Engineer: The target is the 50S ribosomal protein L30e from a Candidatus Aenigmatarchaeota archaeon, and the binder is an 84-residue minibinder.

Target sequence: MYIKVIFMKAANIIKDALKNKKLIIGTRTVTRGIKNGLVDTVIFASNCPEYIKSDLNYYAKITGMKLMEFEGNSAKLGETCGKPFNILVVGIKR

Starting binder: PSEKDERAAELYAEFFESLPDPDPILIQAYRESERRMKENGGSLEVALEVAEALQAVAERDPDISEEEKRDIREFVRRLRELAQ

A model of the two together, with the target as the first chain:
């Protein structure tokens, strides 16, 4: 119900970004995009390490980018992106 | 807005103007701070929050010059002093 709706919302955002070729995958690539002002939204997996989340929170304060948690672990986030590997962080380009 | 809020906004503008070729992250920090100050009218809290976040990531960033890191540290120091 609420959990399903929240999960579907994040998944729908990711799927829409994939369709429009605006999805950035991976912590290093997303961080580089953030620093250059190219990222509108960042979505991180539920098992994302604290040191990564801490930096993402700082970047959100600095840049005003949206930051949200994916309601699922990195395996589920990878699956949502259509990838056979775990993904901790994705970004959505402007 | 309070006298401290006005002073904080001045310090932020002064800091940004002192940078001849600022890293893109500094430009974003200025723009975000300006936007929040305009929307909320509270400048000191915004300036300090953004500056401290900027310091936290900048200290570990090899792409940010030592001069810029020094300027960020001084900027944070001045904002903290103002907040006391």
């Amino acid at each position: 119900m609420y959990i399903k709706v929240i999960f579907m919302k994040a998944a729908n955002i990711i799927k829409d970004a994939l369709k429009n070729k605006k999805l950035i995958i991976g912590t290093r690539t997303v961080t580089r995009g953030i620093k250059n002002g190219l990222v509108d939204t960042v979505i991180f997996a539920s098992n994302c390490p604290e040191y990564i989340k801490s930096d993402l929170n700082y970047y959100a304060k600095i840049t005003g980018m949206k930051l949200m948690e994916f309601e699922g672990n990195s395996a589920k986030l990878g699956e949502t992106c259509g990838k056979p590997f775990n993904i901790l962080v994705v970004g959505i380009k402007r | 807005p309070s006298e401290k809020d006005e002073r904080a906004a001045e310090l932020y503008a002064e800091f940004f103007e002192s940078l001849p070729d600022p890293d893109p992250i500094l430009i974003q920090a200025y723009r975000e701070s300006e936007r929040r100050m305009k929307e909320n009218g509270g400048s000191l809290e915004v300036a300090l929050e953004v500056a401290e976040a900027l310091q936290a990531v900048a200290e570990r960033d090899p792409d940010i010059s030592e001069e810029e890191k020094r300027d960020i540290r001084e900027f944070v120091r001045r904002l903290r002093e103002l907040a006391q």

Where is the site?

Analyst: It spans target Ile34 to Gly37 and a mostly helical stretch from Asp55 to Gly64, facing the binder's second and third helices. All structures and binding effects here come from prediction, not from laboratory tests. Each variant is compared with the parent sequence, the best so far, and its edits are dropped unless it takes over that role.

Engineer: In the binder's third helix, Val50 grazes target Lys61 and Ile62, and Ala56 rests on target Tyr58. What do Val50→Ile and Ala56→Pro do?

Analyst: Computed binding goes down sharply. Ile50 reaches target Ile62, but Pro56 has no lasting partner. The second helix gains contacts with target Lys35 while loosening from Ile62 and Thr63, a shift that may explain the loss.

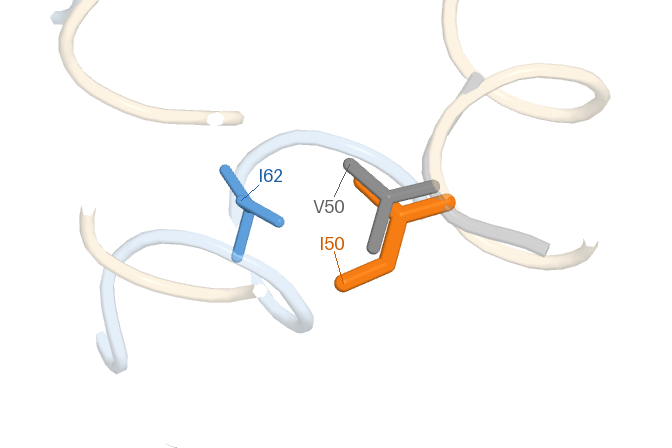
Val50→Ile beside target Ile62, with the old side chain gray, the new one orange and target residues blue. Here and below, any dashes link polar atoms that lie close in one sampled model; a bond that most other predictions lack is treated as absent in the text.

Engineer: What about Pro24→Phe, Gln28→Arg and Ala53→Ser? Pro24 skims target Lys35 and Asn36. Gln28 hydrogen-bonds to the target backbone at Ile34 and Lys35 and touches Thr63. Ala53 nestles among target Tyr58, Lys61 and Ile62.

Analyst: The calculation strongly disfavors them. Phe24 finds no partner, Ser53 loses target Lys61, and Arg28 forfeits the backbone hydrogen bonds, plausibly an important anchor.

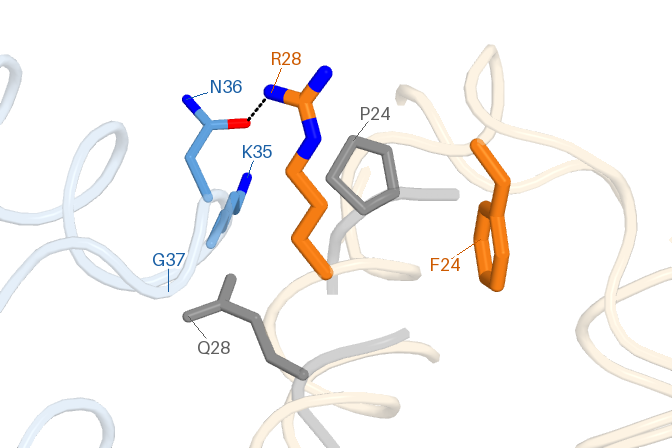
Gln28→Arg and Pro24→Phe near target Lys35, Asn36 and Gly37.

Engineer: Suppose Ala56→Pro, beside target Tyr58, comes with Val57→Ile, where valine touches target Tyr58 and Tyr59?

Analyst: That variant underperforms in silico. Pro56 keeps target Tyr58, and Ile57 adds Asp55 and Ile62, so the contacts leave the decline unexplained.

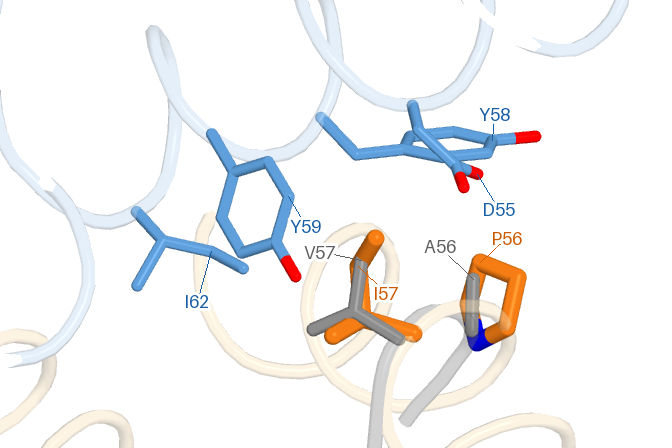
Val57→Ile and Ala56→Pro with target Asp55, Tyr58, Tyr59 and Ile62.

Engineer: And Gln28→Thr, at the residue bonded to the target backbone, with Val50→Ile near target Ile62?

Analyst: Computed binding is about level, so the parent sequence stays. Thr28 bonds to the target backbone at Lys35 and Gly37, apparently a fair substitute for glutamine. Ile50 makes only glancing contact.

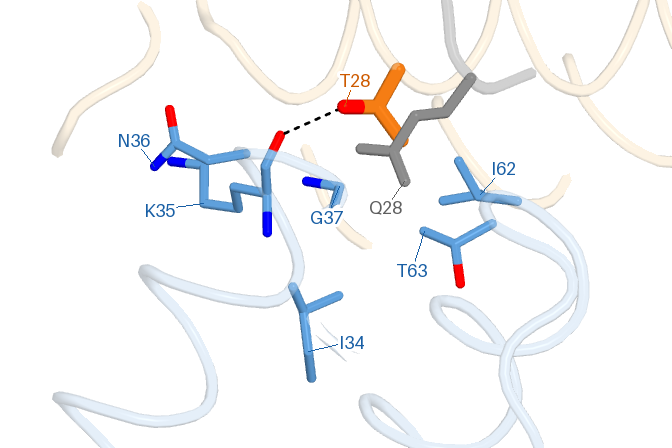
Gln28→Thr among target Ile34, Lys35, Gly37 and Thr63.

Engineer: Binder Ala56 meets target Tyr58, and Asp61, in a binder loop, forms a salt bridge with target Lys35. How do Ala56→Arg and Asp61→Met fare?

Analyst: They underperform badly in silico, with no reliable placement of the binder. Methionine cannot pair with lysine's charge, which may contribute.

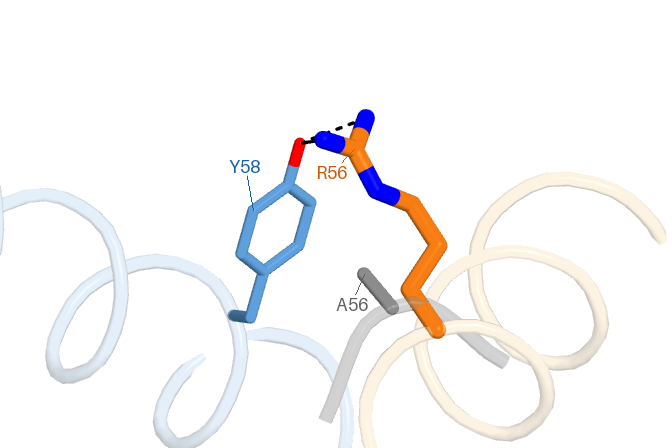
Ala56→Arg beside target Tyr58.

Engineer: Take Ile25→Thr, Glu32→Gly and Leu54→Ile. All the old residues touch target Ile62, with Ile25 also reaching Tyr59, and Glu32 reaching Thr63 and Gly64.

Analyst: Computed binding goes down steeply, and the docking becomes uncertain. Threonine and glycine probably leave target Ile62 less covered, and glycine can also weaken a helix.

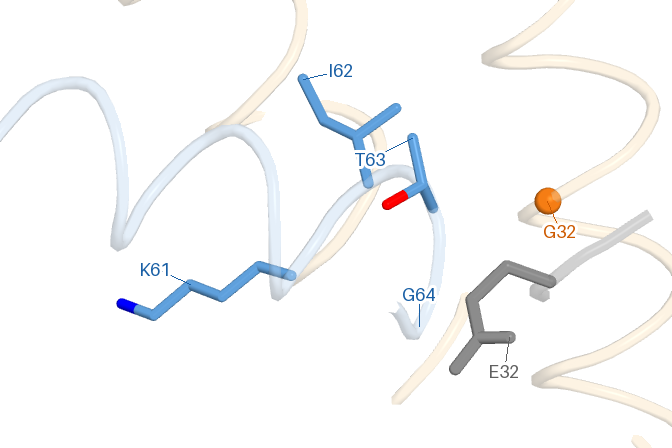
Glu32→Gly opposite target Lys61, Ile62, Thr63 and Gly64.

Engineer: What of Gly42→Pro, in a loop without regular target contact, plus Val50→Ile by target Ile62 and Val57→Ile over target Tyr58 and Tyr59?

Analyst: This outperforms in silico and becomes the parent sequence. Ile57 extends to target Asp55 and Ile62, Ile50 remains peripheral, and binder Arg36 gains a hydrogen bond to the target's Lys61 backbone. Pro42 stays off the target but might stiffen its loop. Both isoleucines also appear in unsuccessful variants, so the gain may depend on the combination.

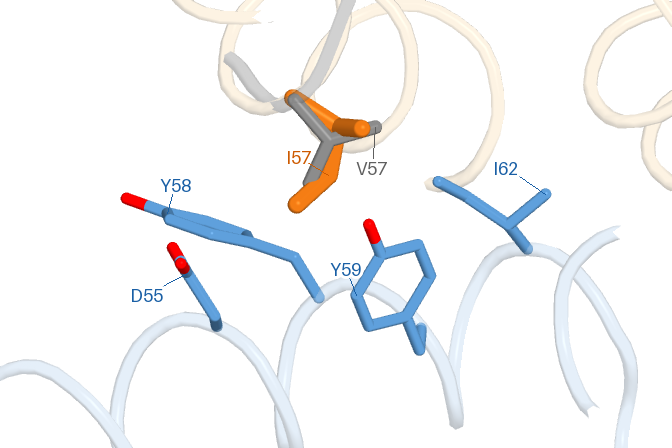
Val57→Ile with target Asp55, Tyr58, Tyr59 and Ile62.

Engineer: Ala29 brushes target Ile62, Leu54 leans on it, and Ala56 adjoins target Tyr58. What follows from Ala29→Leu, Leu54→Tyr and Ala56→Gly?

Analyst: They are heavily disfavored by the calculation, and no dependable complex emerges. The larger side chains may crowd target Ile62, or glycine may loosen the helix.

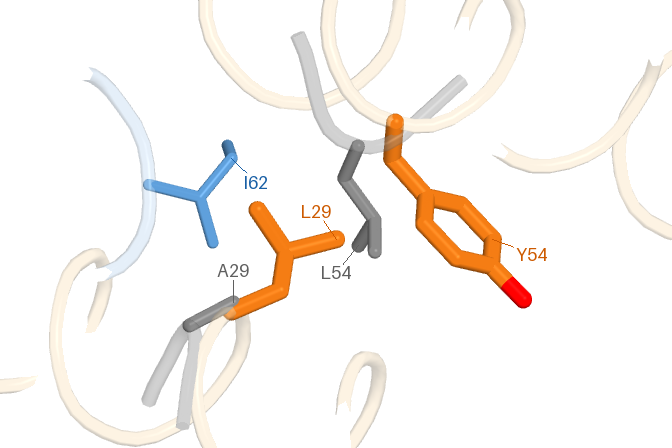
Ala29→Leu and Leu54→Tyr around target Ile62.

Engineer: In this parent sequence, Gln28 lies against target Gly37 and Thr63, and Ala56 against Tyr58. What about Gln28→Thr with Ala56→Pro?

Analyst: Computed binding goes up, making this the parent sequence. Thr28 keeps those contacts and adds hydrogen bonds to the target backbone at Lys35 and Gly37, a likely source of the gain. Pro56 stays on target Tyr58. Neither edit comes with a gain in earlier variants, so context seems to matter.

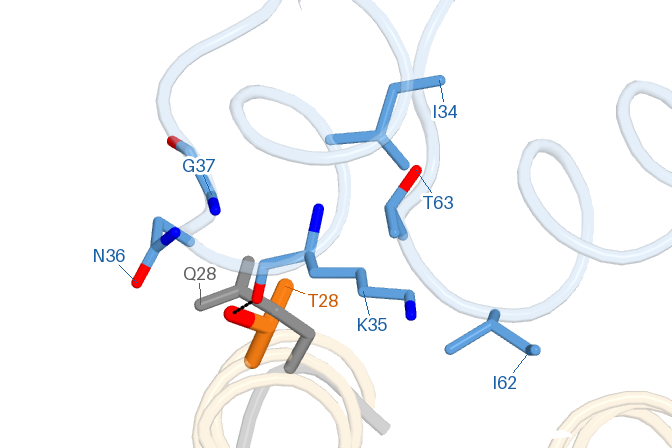
Gln28→Thr facing target Lys35, Gly37 and Thr63.

Engineer: Then Thr28→Asn at those hydrogen bonds, with Ile50→Val and Ile57→Val? Ile50 now sits against target Ile62, and Ile57 spans target Asp55, Tyr58 and Tyr59.

Analyst: The variant underperforms by a wide margin in silico. Asn28 retains only the bond to target Lys35, Val50 draws back from Ile62, and Val57 loses Asp55. These small losses probably add up.

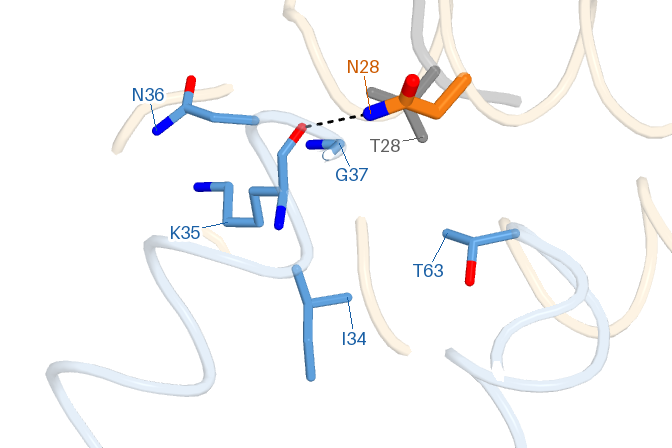
Thr28→Asn near target Lys35, Gly37 and Thr63.

Engineer: How about Ala29→Glu, at the edge of target Ile62, with Ile57→Val over target Asp55 and the tyrosines?

Analyst: The calculation disfavors this strongly and cannot place the binder with confidence. A charge beside nonpolar Ile62 could be costly, as could trimming residue 57.

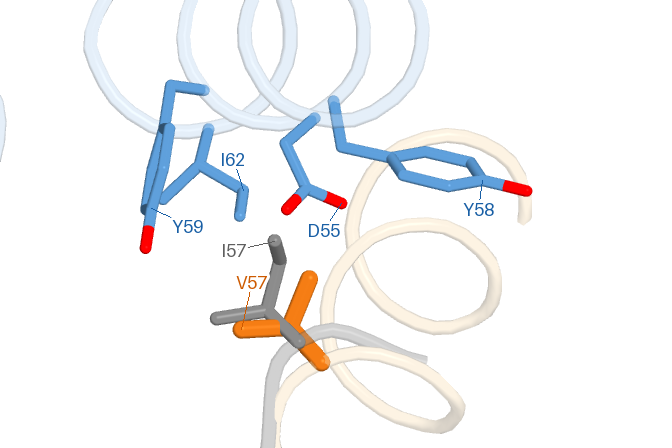
Ile57→Val with target Asp55, Tyr58, Tyr59 and Ile62.

Engineer: Binder Glu32 lies along target Ile62, Thr63 and Gly64, while Arg36 bonds to the target's Lys61 backbone. What do Glu32→Ala and Arg36→Val give?

Analyst: Computed binding goes down a long way. Ala32 keeps only target Thr63, Val36 disengages, and binder Ile25 slips off Ile62. The shorter side chains presumably cannot reach this end of the target helix.

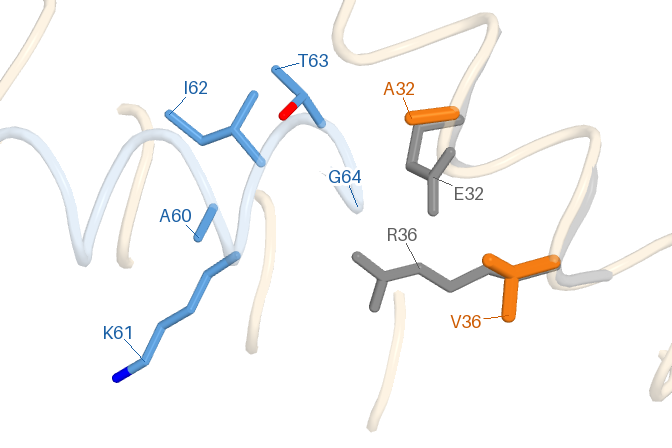
Glu32→Ala and Arg36→Val opposite target Lys61, Ile62, Thr63 and Gly64.

Engineer: Consider Ala29→Ile near target Ile62, Ile57→Thr over the target tyrosines, and Arg60→Asn, where arginine forms a salt bridge with target Asp55.

Analyst: They underperform severely in silico, leaving the binding geometry unresolved. Losing the charge pair and putting a hydroxyl into a nonpolar contact are both plausible causes.

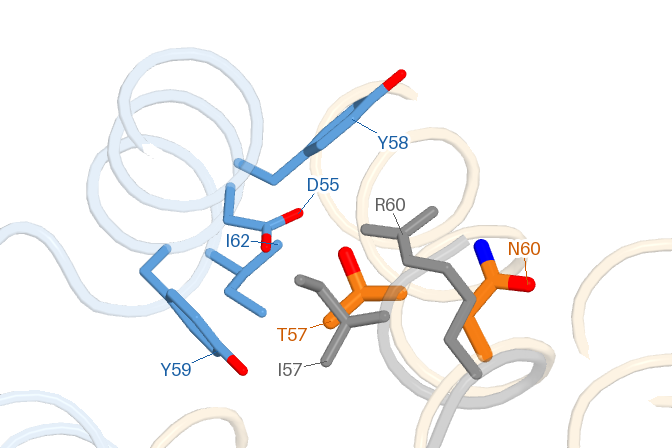
Ile57→Thr and Arg60→Asn with target Asp55, Tyr58, Tyr59 and Ile62.

Engineer: What about Thr28→Tyr and Pro56→Met? Threonine bonds to target Lys35 and Gly37, and proline touches target Tyr58.

Analyst: The pair is strongly disfavored by the calculation. Tyr28 bonds to the target's Asn36 backbone instead and leaves Thr63, while binder Ile25 loses Lys35. Met56 still meets Tyr58. The rearrangement around residue 28 may be responsible, but neither edit is isolated.

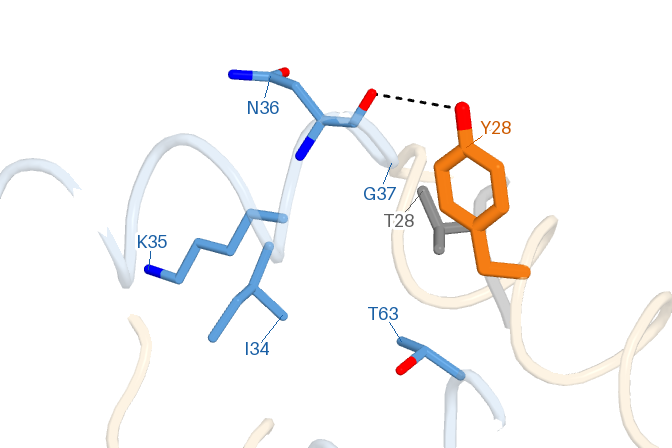
Thr28→Tyr beside target Lys35, Asn36, Gly37 and Thr63.

Engineer: And Thr28→Tyr at that same spot, with Ile50→Tyr against target Ile62 and Ile57→Leu against target Asp55, Tyr58 and Tyr59?

Analyst: Computed binding is roughly unchanged, and the parent sequence stands. Tyr28 lacks backbone bonds but touches target Gly37 and Thr63, so tyrosine is tolerable in some settings. Tyr50 and Leu57 preserve their predecessors' contacts. Binder Asp23 and Pro24 engage target Lys35, perhaps offsetting contacts lost by binder Glu32 and Arg36.

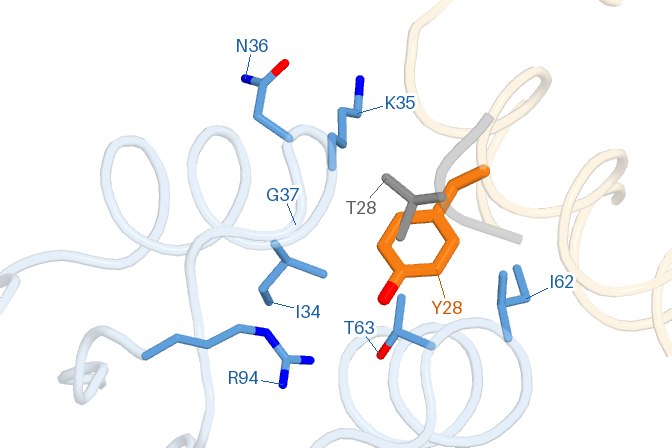
Thr28→Tyr among target Lys35, Gly37, Ile62 and Thr63.

Engineer: Glu49 rests against target Lys61, and Ile50 against Ile62. How do Glu49→Asp and Ile50→Leu compare?

Analyst: Computed binding goes down substantially. Both new residues only skim the target, and binder Ala53 loses Tyr58 and Ile62. Despite new polar contacts with target Lys35, the third helix seems less well seated.

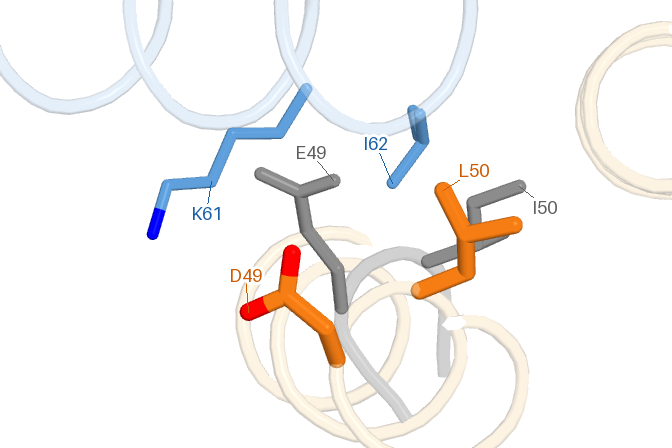
Ile50→Leu and Glu49→Asp near target Lys61 and Ile62.

Engineer: What happens with Leu54→Lys and Asp61→Gln, given that leucine covers target Ile62 and aspartate pairs with target Lys35?

Analyst: They underperform markedly in silico, with no trustworthy arrangement of the chains. Placing a charge against Ile62 and removing the salt bridge could each hurt.

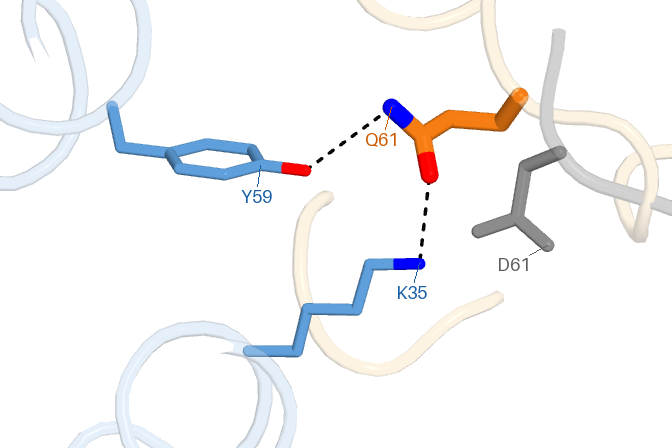
Asp61→Gln near target Lys35 and Tyr59.

Engineer: And Pro24→Thr with Glu32→Lys? Proline grazes target Lys35 and Asn36, and glutamate runs along target Ile62 to Gly64.

Analyst: Computed binding goes down greatly, and the binder's position is uncertain. Reversing the charge near target Lys61 might be unfavorable, though no contacts confirm that.

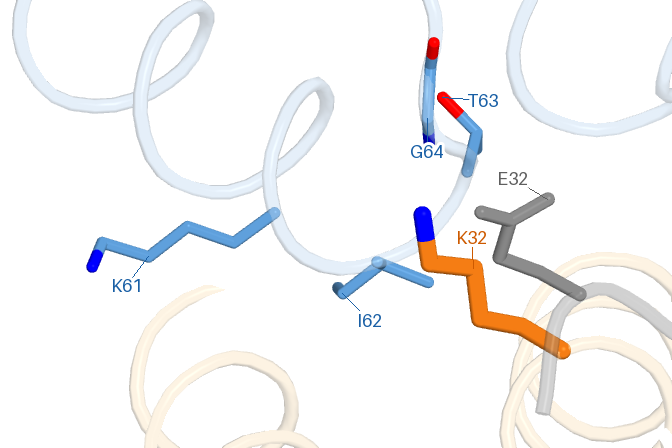
Glu32→Lys opposite target Lys61, Ile62, Thr63 and Gly64.

Engineer: Which design is best overall?

Analyst: The one carrying Gln28→Thr, Gly42→Pro, Val50→Ile, Ala56→Pro and Val57→Ile. It far outperforms the starting binder in silico, with a confidently predicted interface.

Final binder: PSEKDERAAELYAEFFESLPDPDPILITAYRESERRMKENGPSLEVALEIAEALQPIAERDPDISEEEKRDIREFVRRLRELAQ

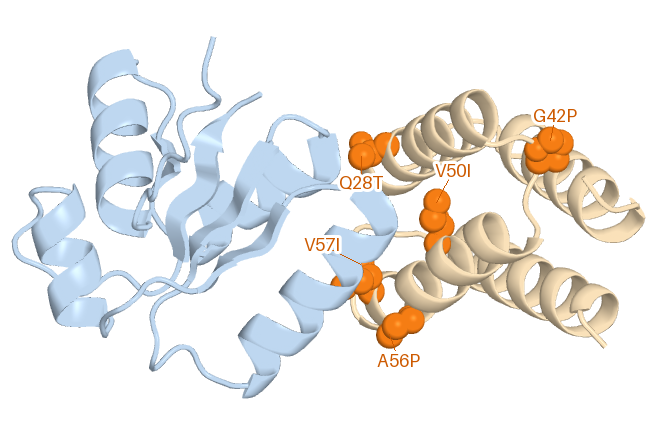
The final complex, with the target pale blue, the binder pale orange and side chains that differ from the start as orange spheres.

Engineer: So what does this target want?

Analyst: The predictions favor nonpolar cover for target Tyr58, Tyr59 and Ile62, supplied by binder Ile25, Ile50, Ala53, Leu54, Pro56 and Ile57. Around that patch, they favor binder Thr28 and Arg36 hydrogen-bonding to exposed target backbone, and the long Glu32 and Glu49 lying along the target's Lys61 to Gly64 stretch. Binder Arg60 and Asp61 supply opposite charges for target Asp55 and Lys35.

The calculation disfavors variants that remove those salt bridges, shorten binder residues 32, 36, 49 or 57, enlarge Ala29, or bring new charges against target Ile62. Because the edits always come in groups, these are leanings, and an edit's predicted effect can depend on its companions.